# Designing an antibody Fv against a YabP/YqfC family sporulation protein

The target, a YabP/YqfC family sporulation protein from unclassified Oscillospiraceae: MKHKISDSLRLPSDLTRGDMLVSVTGRHEIFVENYKGIIEYTDCRIMLSGKSGSVLLLGKGLSVVYYTGDEMKVEGTLDNICFLE

The starting Fv, numbered sequentially along each chain: VH: QVQLVQSGAEVKKPGSSVKVSCKASGGTFSNYGVSWVRQAPGQGLEWMGGIIPIFGIPNYAQKFQGRVTITADESTSTAYMELSSLRSEDTAVYYCARSLDLYHINVFDVWGKGTTVTVSS VL: QSVLTQPPSVSAAPGQKVTISCSGSSSYDADNGVSWYQQLPGTAPKLLIYDDDERPSGIPDRFSGSKSGTSATLGITGLQTGDEADYYCGTQGDDPNDILVFGGGTKLTVL

The predicted pose of the binder on its target:
Amino acid sequence: MKHKISDSLRLPSDLTRGDMLVSVTGRHEIFVENYKGIIEYTDCRIMLSGKSGSVLLLGKGLSVVYYTGDEMKVEGTLDNICFLE
Amino acid sequence: QVQLVQSGAEVKKPGSSVKVSCKASGGTFSNYGVSWVRQAPGQGLEWMGGIIPIFGIPNYAQKFQGRVTITADESTSTAYMELSSLRSEDTAVYYCARSLDLYHINVFDVWGKGTTVTVSS
Amino acid sequence: QSVLTQPPSVSAAPGQKVTISCSGSSSYDADNGVSWYQQLPGTAPKLLIYDDDERPSGIPDRFSGSKSGTSATLGITGLQTGDEADYYCGTQGDDPNDILVFGGGTKLTVL
């Protein structure tokens, strides 16, 4: 059995690689951190680019209610999160 | 070829507000970011904030939070910037600019010609 | 909040090469794209470079960009008198609400 040192130390991987962090509250609030660009935006598909990959949010009635240069809050009904290369 | 047509020059008193318009001609703001950048006489460029019209919400530079309001009217392809509580330091040329795309919301390849706002007593 | 530092002025003769530096500090500087704008006297800025080294259509290849760590550089070769302008770098600021921050600008004089 193999264990990674970073997992044992509980270091957040986004602090070491700048990975996107996706936080979901009750399938209705989605908060994304460390995004680099918006690839696609519709009320059912939001695709965001990060340093080393992309995140696709799939759902219904999705809309951005807050954004900065690297943070975004989305509201609606989330059906799926896909992590893409 | 899209052009950004801005409203004309304004002379304002301290304490008042100014609202500058920016109309996309030969194009649209849909699926782009629209930003406002100012330049005081002899000074550099200063980003004030922007709006992504398909989001329907603005984002403001920290320095201008509480004094600037940015809106867009998609039916007329027009964006607006309103600056309140004007001071003499707000005397500047105010540019609107459209982003390269949604991926590059802080990169601007189309600029208006600027609107001169003079704040004096 | 963040400050992008540019030299206030540079000069060179026609036909020569000049570089303009843009330095900042931020946890995101290496991953945030740097853009460069030219502002000719009395005109609006014009995009020269984005994503550190990409030229938009219509920008001649004598304009180039590069970035190493927290320092970005605009290079201009074959200088012409028409290149006399102010040059600004821009990138994401340290405060998340500062989606764009400009450097202080560099005045290029062609002598």
């Amino acid at each position: 059995m193999k264990h990674k040192i970073s997992d044992s130390l509980r270091l957040p991987s986004d602090l070491t690689r700048g990975d996107m962090l996706v936080s979901v509250t009750g399938r209705h609030e989605i908060f994304v951190e460390n995004y680099k660009g918006i690839i696609e935006y519709t009320d059912c598909r939001i695709m965001l680019s990060g340093k080393s990959g992309s995140v696709l949010l799939l759902g219904k009635g999705l809309s951005v209610v807050y954004y900065t240069g690297d943070e975004m809050k989305v509201e609606g009904t989330l059906d799926n999160i896909c992590f893409l290369e | 070829q899209v052009q950004l047509v801005q409203s004309g020059a304004e002379v304002k008193k301290p304490g008042s507000s100014v609202k500058v318009s920016c109309k996309a001609s030969g194009g649209t703001f849909s699926n782009y970011g629209v930003s406002w950048v100012r330049q005081a006489p002899g000074q550099g460029l200063e980003w004030m904030g922007g709006i992504i019209p398909i989001f329907g919400i603005p984002n403001y530079a920290q320095k201008f939070q509480g004094r600037v309001t940015i809106t867009a009217d998609e039916s007329t392809s027009t964006a607006y910037m309103e600056l309140s509580s004007l001071r003499s330091e707000d005397t500047a040329v105010y540019y609107c600019a459209r982003s390269l795309d949604l991926y590059h919301i802080n990169v601007f390849d189309v600029w208006g010609k600027g609107t001169t706002v003079t704040v004096s007593s | 909040q963040s400050v992008l530092t540019q030299p206030p002025s540079v000069s060179a003769a026609p036909g020569q090469k000049v570089t303009i530096s843009c330095s900042g500090s931020s946890s995101y500087d290496a991953d945030n794209g740097v853009s460069w704008y030219q502002q000719l006297p009395g005109t609006a800025p014009k995009l020269l470079i984005y994503d550190d080294d990409e030229r938009p259509s219509g920008i001649p290849d004598r304009f180039s960009g590069s970035k190493s760590g927290t320092s970005a550089t605009l290079g201009i070769t074959g200088l012409q008198t028409g290149d006399e302008a102010d040059y600004y770098c821009g990138t994401q600021g340290d405060d998340p609400n500062d989606i764009l921050v400009f450097g202080g600008g560099t005045k290029l004089t062609v002598l």

All structures and outcomes here were computed, and none was measured in an assay.

## Trial 1: Light Asp31

Glutamine was put in place of light Asp31, which formed a salt bridge with target Lys51. Predicted binding was essentially unchanged, and the starting sequence remained the working design. Glutamine only grazed target Lys36 and Lys51, so the charge pair apparently contributed little.

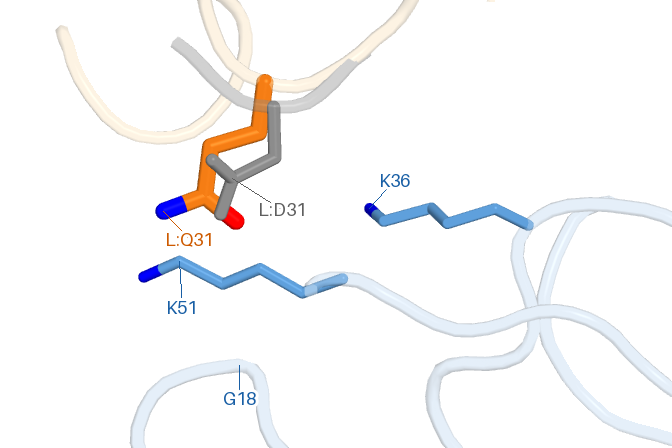
Light Asp31 (old side chain, gray) and glutamine (new, orange), with target Lys36 and Lys51 (blue). Throughout, dashed lines are the polar contacts of just the one model drawn; the text follows the consensus of the predictions, so the two can differ.

## Trial 2: Heavy Ile54

Methionine took the place of heavy Ile54, which rested against target Tyr41. The modelled interaction got weaker, and isoleucine stayed. Methionine still met Tyr41, so the contacts did not explain the loss, though a flexible chain may cost more to immobilize than a branched one.

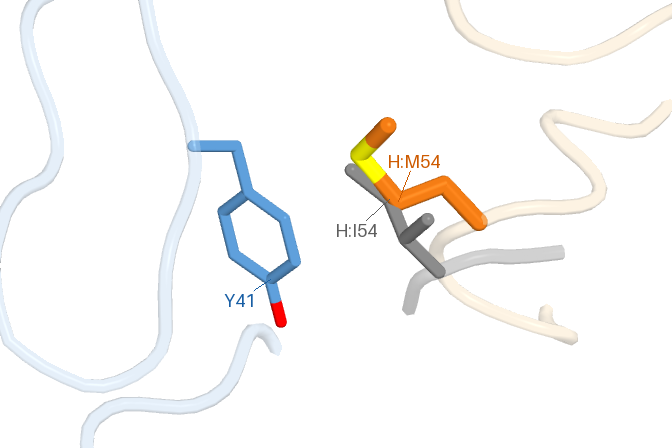
Methionine in place of heavy Ile54, beside target Tyr41.

## Trial 3: Light Asn97

Serine replaced light Asn97, which only brushed target Thr68. The calculation was indifferent, and the working design stood. Serine made no lasting contact, and heavy Ile57 lost touch with target Tyr66; neither original contact seemed important.

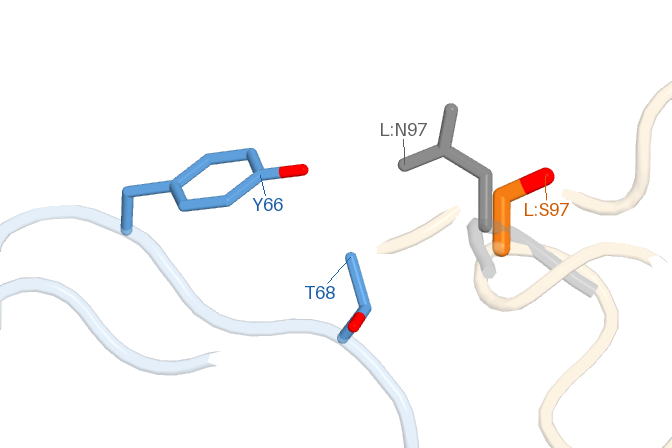
Serine in place of light Asn97, with target Tyr66 and Thr68.

## Trial 4: Heavy Ile52

Alanine was tried in place of heavy Ile52, which lay against target Tyr67. The replacement was predicted to impair binding severely and was discarded. No reliable bound arrangement emerged. A methyl group was probably too small to support the tyrosine ring.

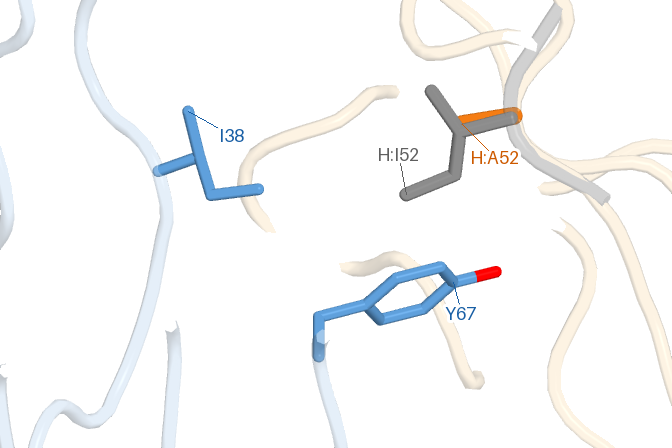
Alanine in place of heavy Ile52, overlaid on the earlier pose with target Ile38 and Tyr67.

## Trial 5: Light Pro96

Threonine replaced light Pro96, which touched target Thr68 and shared a backbone hydrogen bond with Gly69. This was predicted to improve binding, and the variant became the working design.

Threonine itself held no steady contact. However, light Gln92 now touched and hydrogen-bonded to target Asp70, and light Asn97 settled against target Thr68. Removing proline's backbone constraint may have let CDR-L3 fit better.

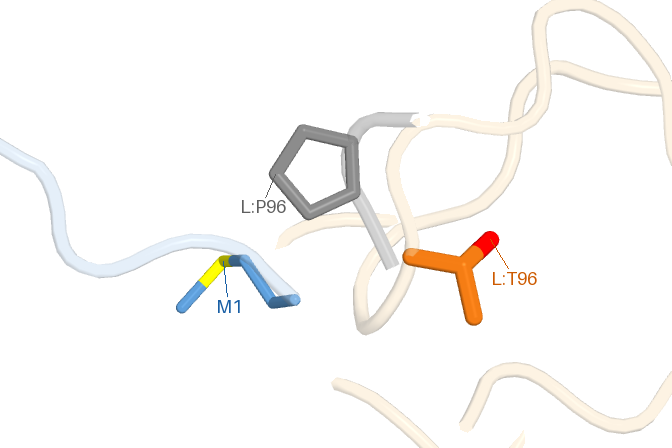
Threonine in place of light Pro96, with the old binder overlaid on the new pose and target Met1 drawn.

## Trial 6: Heavy Gly50

Aspartate was put in place of heavy Gly50, at the edge of contact with target Tyr67. The modelled interaction stayed about the same, and glycine was retained.

Aspartate touched Tyr67 and hydrogen-bonded to it. Meanwhile, heavy Asn59 lost its bond to that residue's backbone, and light Ile99 left target Tyr67 and Thr68. The gains and losses plausibly cancelled.

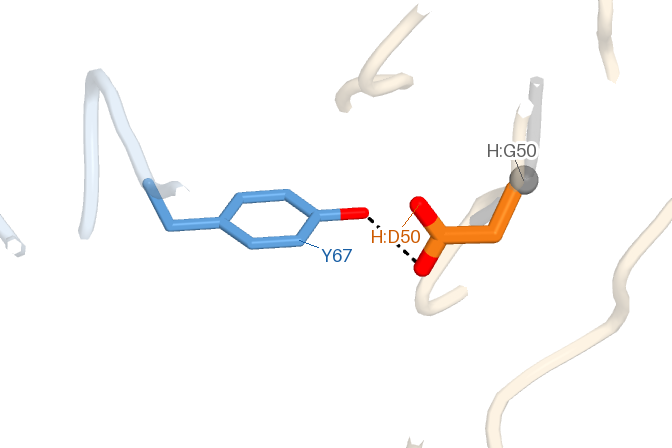
Aspartate in place of heavy Gly50, beside target Tyr67.

## Trial 7: Heavy Ile57

Valine replaced heavy Ile57, which lay along target Val64, Val65, Tyr66 and Tyr67 and hydrogen-bonded through its backbone to Tyr67. The calculation favored valine, which joined the working design.

Only the contacts with Val65 and Tyr67 remained, so added contact could not explain the gain. The shorter branched side chain perhaps sat more easily against the target strand.

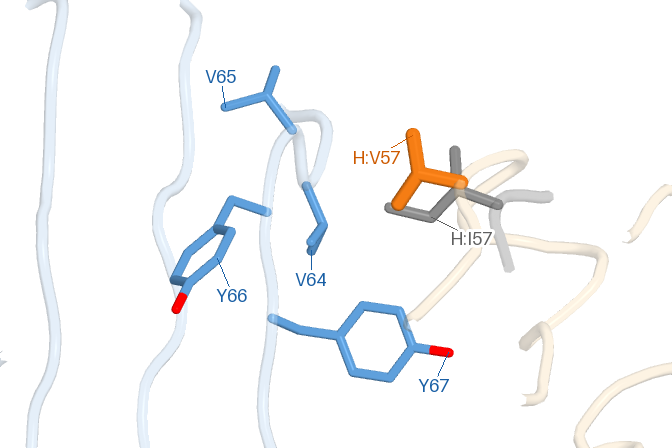
Valine in place of heavy Ile57, along target Val64 to Tyr67.

## Trial 8: Heavy Ile105

Tryptophan took the place of heavy Ile105, which leaned on target Tyr67. It was predicted to destabilize the complex greatly and was dropped.

The indole reached target Tyr35, Ile38, Tyr67 and Gly69, while light Ile99 lost contact with Tyr67. The large ring probably crowded the site despite touching more of it.

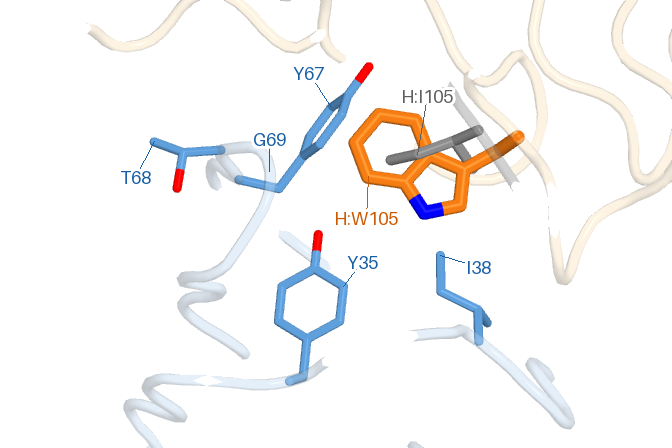
Tryptophan in place of heavy Ile105, among target Tyr35, Ile38, Tyr67 and Gly69.

## Trial 9: Heavy Gly50 and Tyr103

Aspartate in place of heavy Gly50 was combined with leucine in place of heavy Tyr103. The glycine skimmed target Tyr67. The tyrosine contacted target Gly37, Ile39 and Ser49, hydrogen-bonding to Ser49 and, backbone to backbone, to Ile38. The modelled interaction got stronger, and both replacements entered the working design.

Asp50 again bonded to Tyr67, while heavy Asn59 lost its bond there and heavy Ile105 and light Ile99 lost their packing against that residue. Leu103 kept Gly37 and Ile39, and the backbone bond with Ile38 passed to heavy Leu102. Light Asn32 gained a bond to target Lys36, and light Ile99 met target Gly69.

Aspartate alone had been neutral on an earlier design, which hinted that leucine suited this nonpolar patch. Leucine was never tried alone, however, so the credit belonged to the pair.

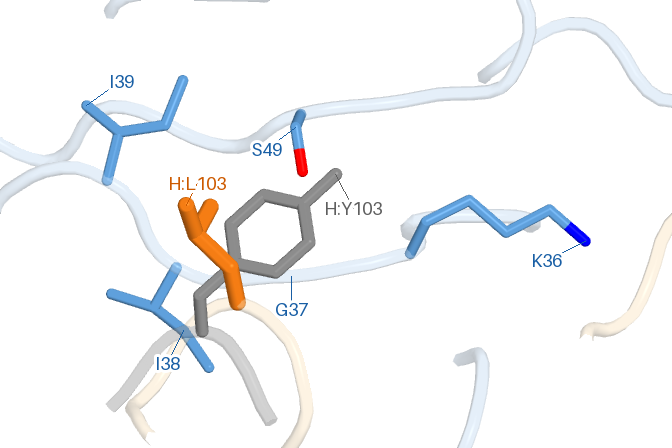
Leucine in place of heavy Tyr103, with target Gly37, Ile38, Ile39 and Ser49.

## Trial 10: Heavy Leu103

Serine replaced heavy Leu103, which covered target Gly37 and Ile39. The calculation disfavored it, and leucine stayed. Serine made only glancing contact with target Lys36, Gly37 and Ile38, suggesting that the position needed enough nonpolar bulk to reach Ile39.

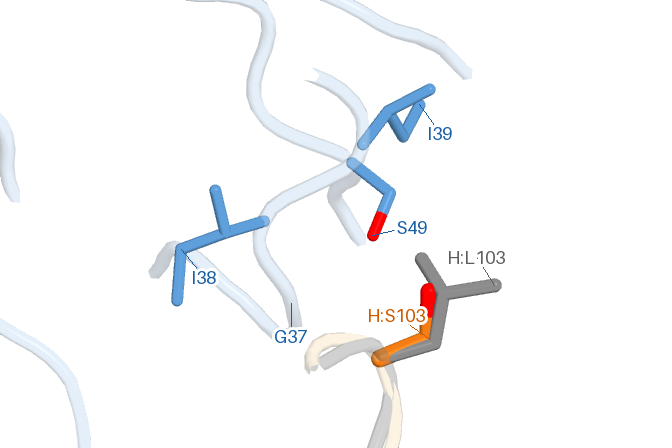
Serine in place of heavy Leu103, near target Gly37, Ile38 and Ile39.

## Trial 11: Heavy Phe55 and Leu102

Methionine replaced heavy Phe55, and glutamine replaced heavy Leu102. Phenylalanine nestled among target Ile38, Tyr41, Val64, Tyr67 and Met72; leucine touched Ile38 and shared a backbone bond with it. Together the replacements were predicted to impair binding, and neither was kept.

Methionine reached the same residues. Glutamine kept the backbone bond and added another to target Ser49, but lost the packing against Ile38. Smaller shifts included a new bond from heavy Asn31 to the backbone of target Ile39. Poorer nonpolar coverage was a plausible cause, though either replacement could have been responsible.

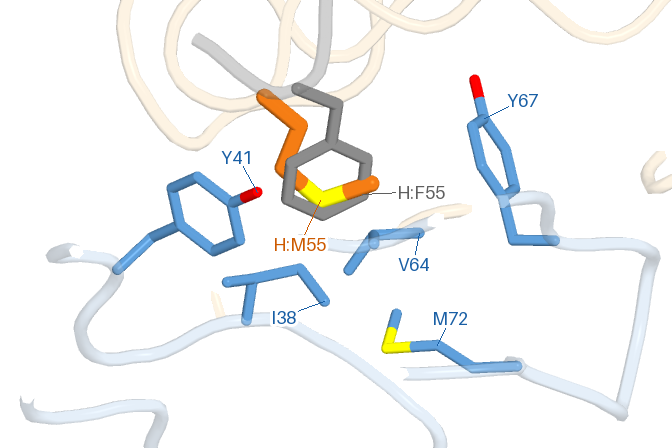
Methionine in place of heavy Phe55, among target Ile38, Tyr41, Val64, Tyr67 and Met72.

## Trial 12: Light Asn32

Proline was put in place of light Asn32, which hydrogen-bonded to target Lys36. Predicted binding hardly moved, and asparagine remained. Proline only grazed Lys36, and the salt bridge from light Asp31 to target Lys51 disappeared too. As in trial 1, the CDR-L1 polar contacts appeared dispensable.

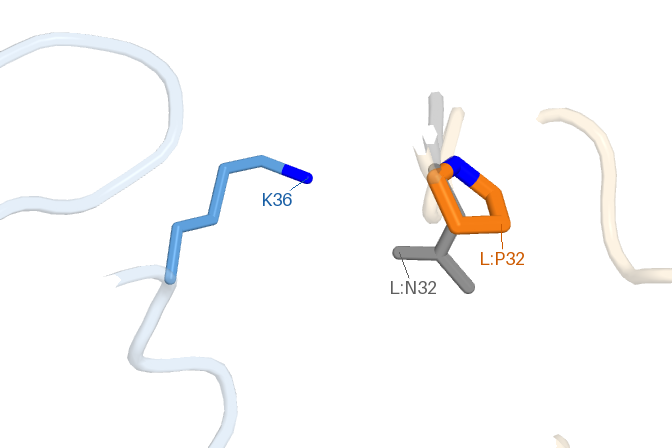
Proline in place of light Asn32, beside target Lys36.

## Trial 13: Heavy Ile54 and light Thr96

Valine replaced heavy Ile54, which touched target Tyr41, and histidine replaced light Thr96, whose backbone by now bonded to target Thr68. The calculation rated the pair about level with the working design, which was left unchanged.

Valine preserved the Tyr41 contact. Histidine kept the Thr68 bond, touched target Thr68, Asp70 and Glu71, and added hydrogen bonds to Asp70 and the Gly69 backbone. These loop contacts either added little or were offset by the valine.

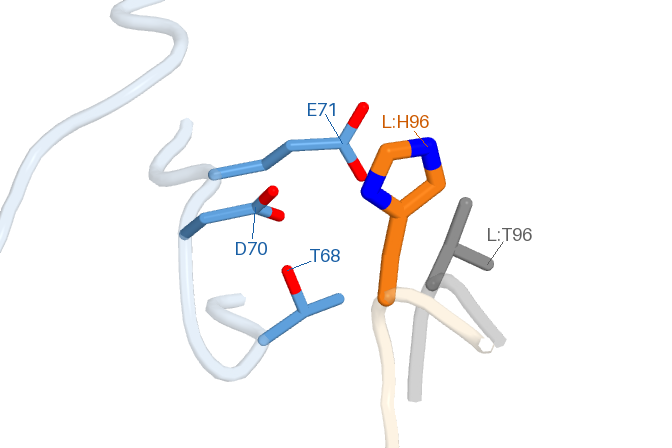
Histidine in place of light Thr96, with target Thr68, Asp70 and Glu71.

## Trial 14: Heavy Ile52

Tryptophan took the place of heavy Ile52, which touched target Tyr67 and bonded to it through the backbone. The modelled interaction got much weaker, so isoleucine stayed.

Tryptophan still met Tyr67, but the hydrogen bond vanished and heavy Phe55 lost target Met72. Taken with the alanine in trial 4, this suggested a space closely matched to isoleucine's size.

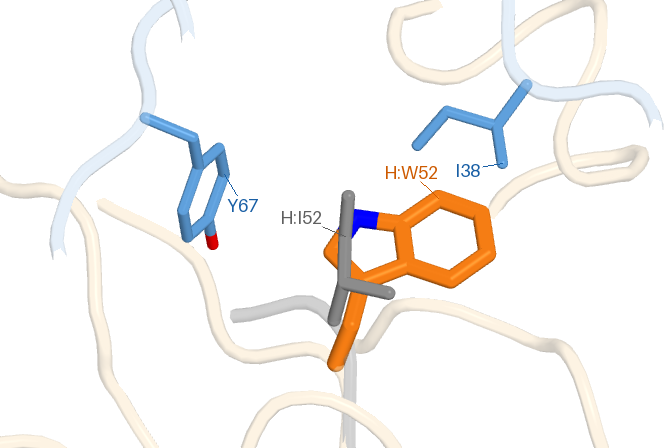
Tryptophan in place of heavy Ile52, with target Ile38 and Tyr67.

## Trial 15: Heavy Asn59 and Ile105

Arginine replaced heavy Asn59, which lay against target Tyr67, and leucine replaced heavy Ile105, by then only brushing target Tyr35 and Ile38. The pair was predicted to destabilize the complex markedly and was not adopted.

Arginine kept the Tyr67 contact and bonded to the backbone of target Thr68, while leucine skimmed Ile38 and Tyr67. Heavy Asp50 lost Tyr67 altogether, and heavy Ile52 lost its bond to it. Disruption around that tyrosine probably caused the loss, but the two replacements could not be separated.

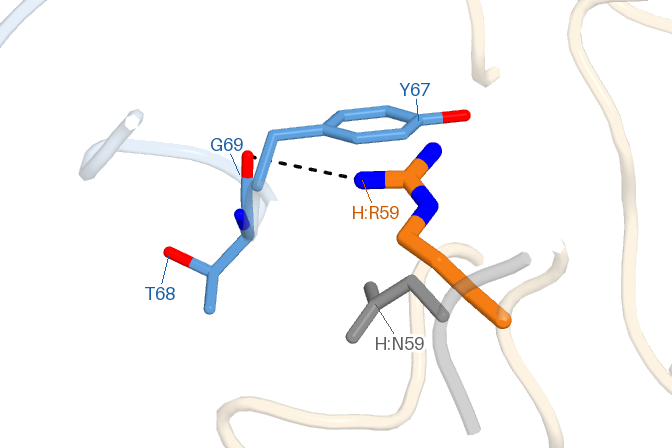
Arginine in place of heavy Asn59, with target Tyr67, Thr68 and Gly69.

## The final design and the target's preferences

The best design came from trial 9 and carried heavy Asp50, Val57 and Leu103 with light Thr96. It had a confidently modelled interface and was predicted to bind far better than the starting Fv.

Its sequence: VH: QVQLVQSGAEVKKPGSSVKVSCKASGGTFSNYGVSWVRQAPGQGLEWMGDIIPIFGVPNYAQKFQGRVTITADESTSTAYMELSSLRSEDTAVYYCARSLDLLHINVFDVWGKGTTVTVSS VL: QSVLTQPPSVSAAPGQKVTISCSGSSSYDADNGVSWYQQLPGTAPKLLIYDDDERPSGIPDRFSGSKSGTSATLGITGLQTGDEADYYCGTQGDDTNDILVFGGGTKLTVL

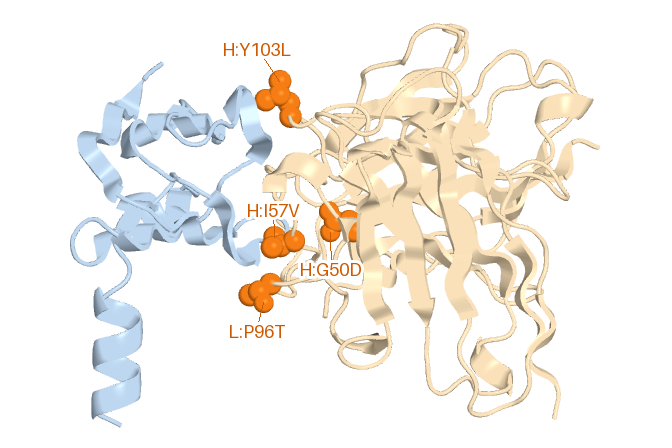
The final complex, with the target pale blue, the binder pale orange and the changed side chains as orange spheres.

The predictions favored a close fit of CDR-H2 around target Tyr67: isoleucine at heavy 52, compact valine at 57, and aspartate and asparagine alongside at 50 and 59. They also favored keeping heavy Phe55 in the neighboring hydrophobic patch and branched Ile54 against target Tyr41. In CDR-H3, leucines at 102 and 103 suited target Gly37 to Ile39, with a backbone bond to Ile38. Threonine was preferred to proline at light 96, whereas the polar contacts of light 31 and 32 mattered little.

The calculation disfavored alanine or tryptophan at heavy 52, methionine at 54, serine at 103 and tryptophan at 105, as well as the pairs Met55 with Gln102 and Arg59 with Leu105. Overall, it favored well-sized nonpolar side chains and an undisturbed fit around target Tyr67 over simply adding contacts.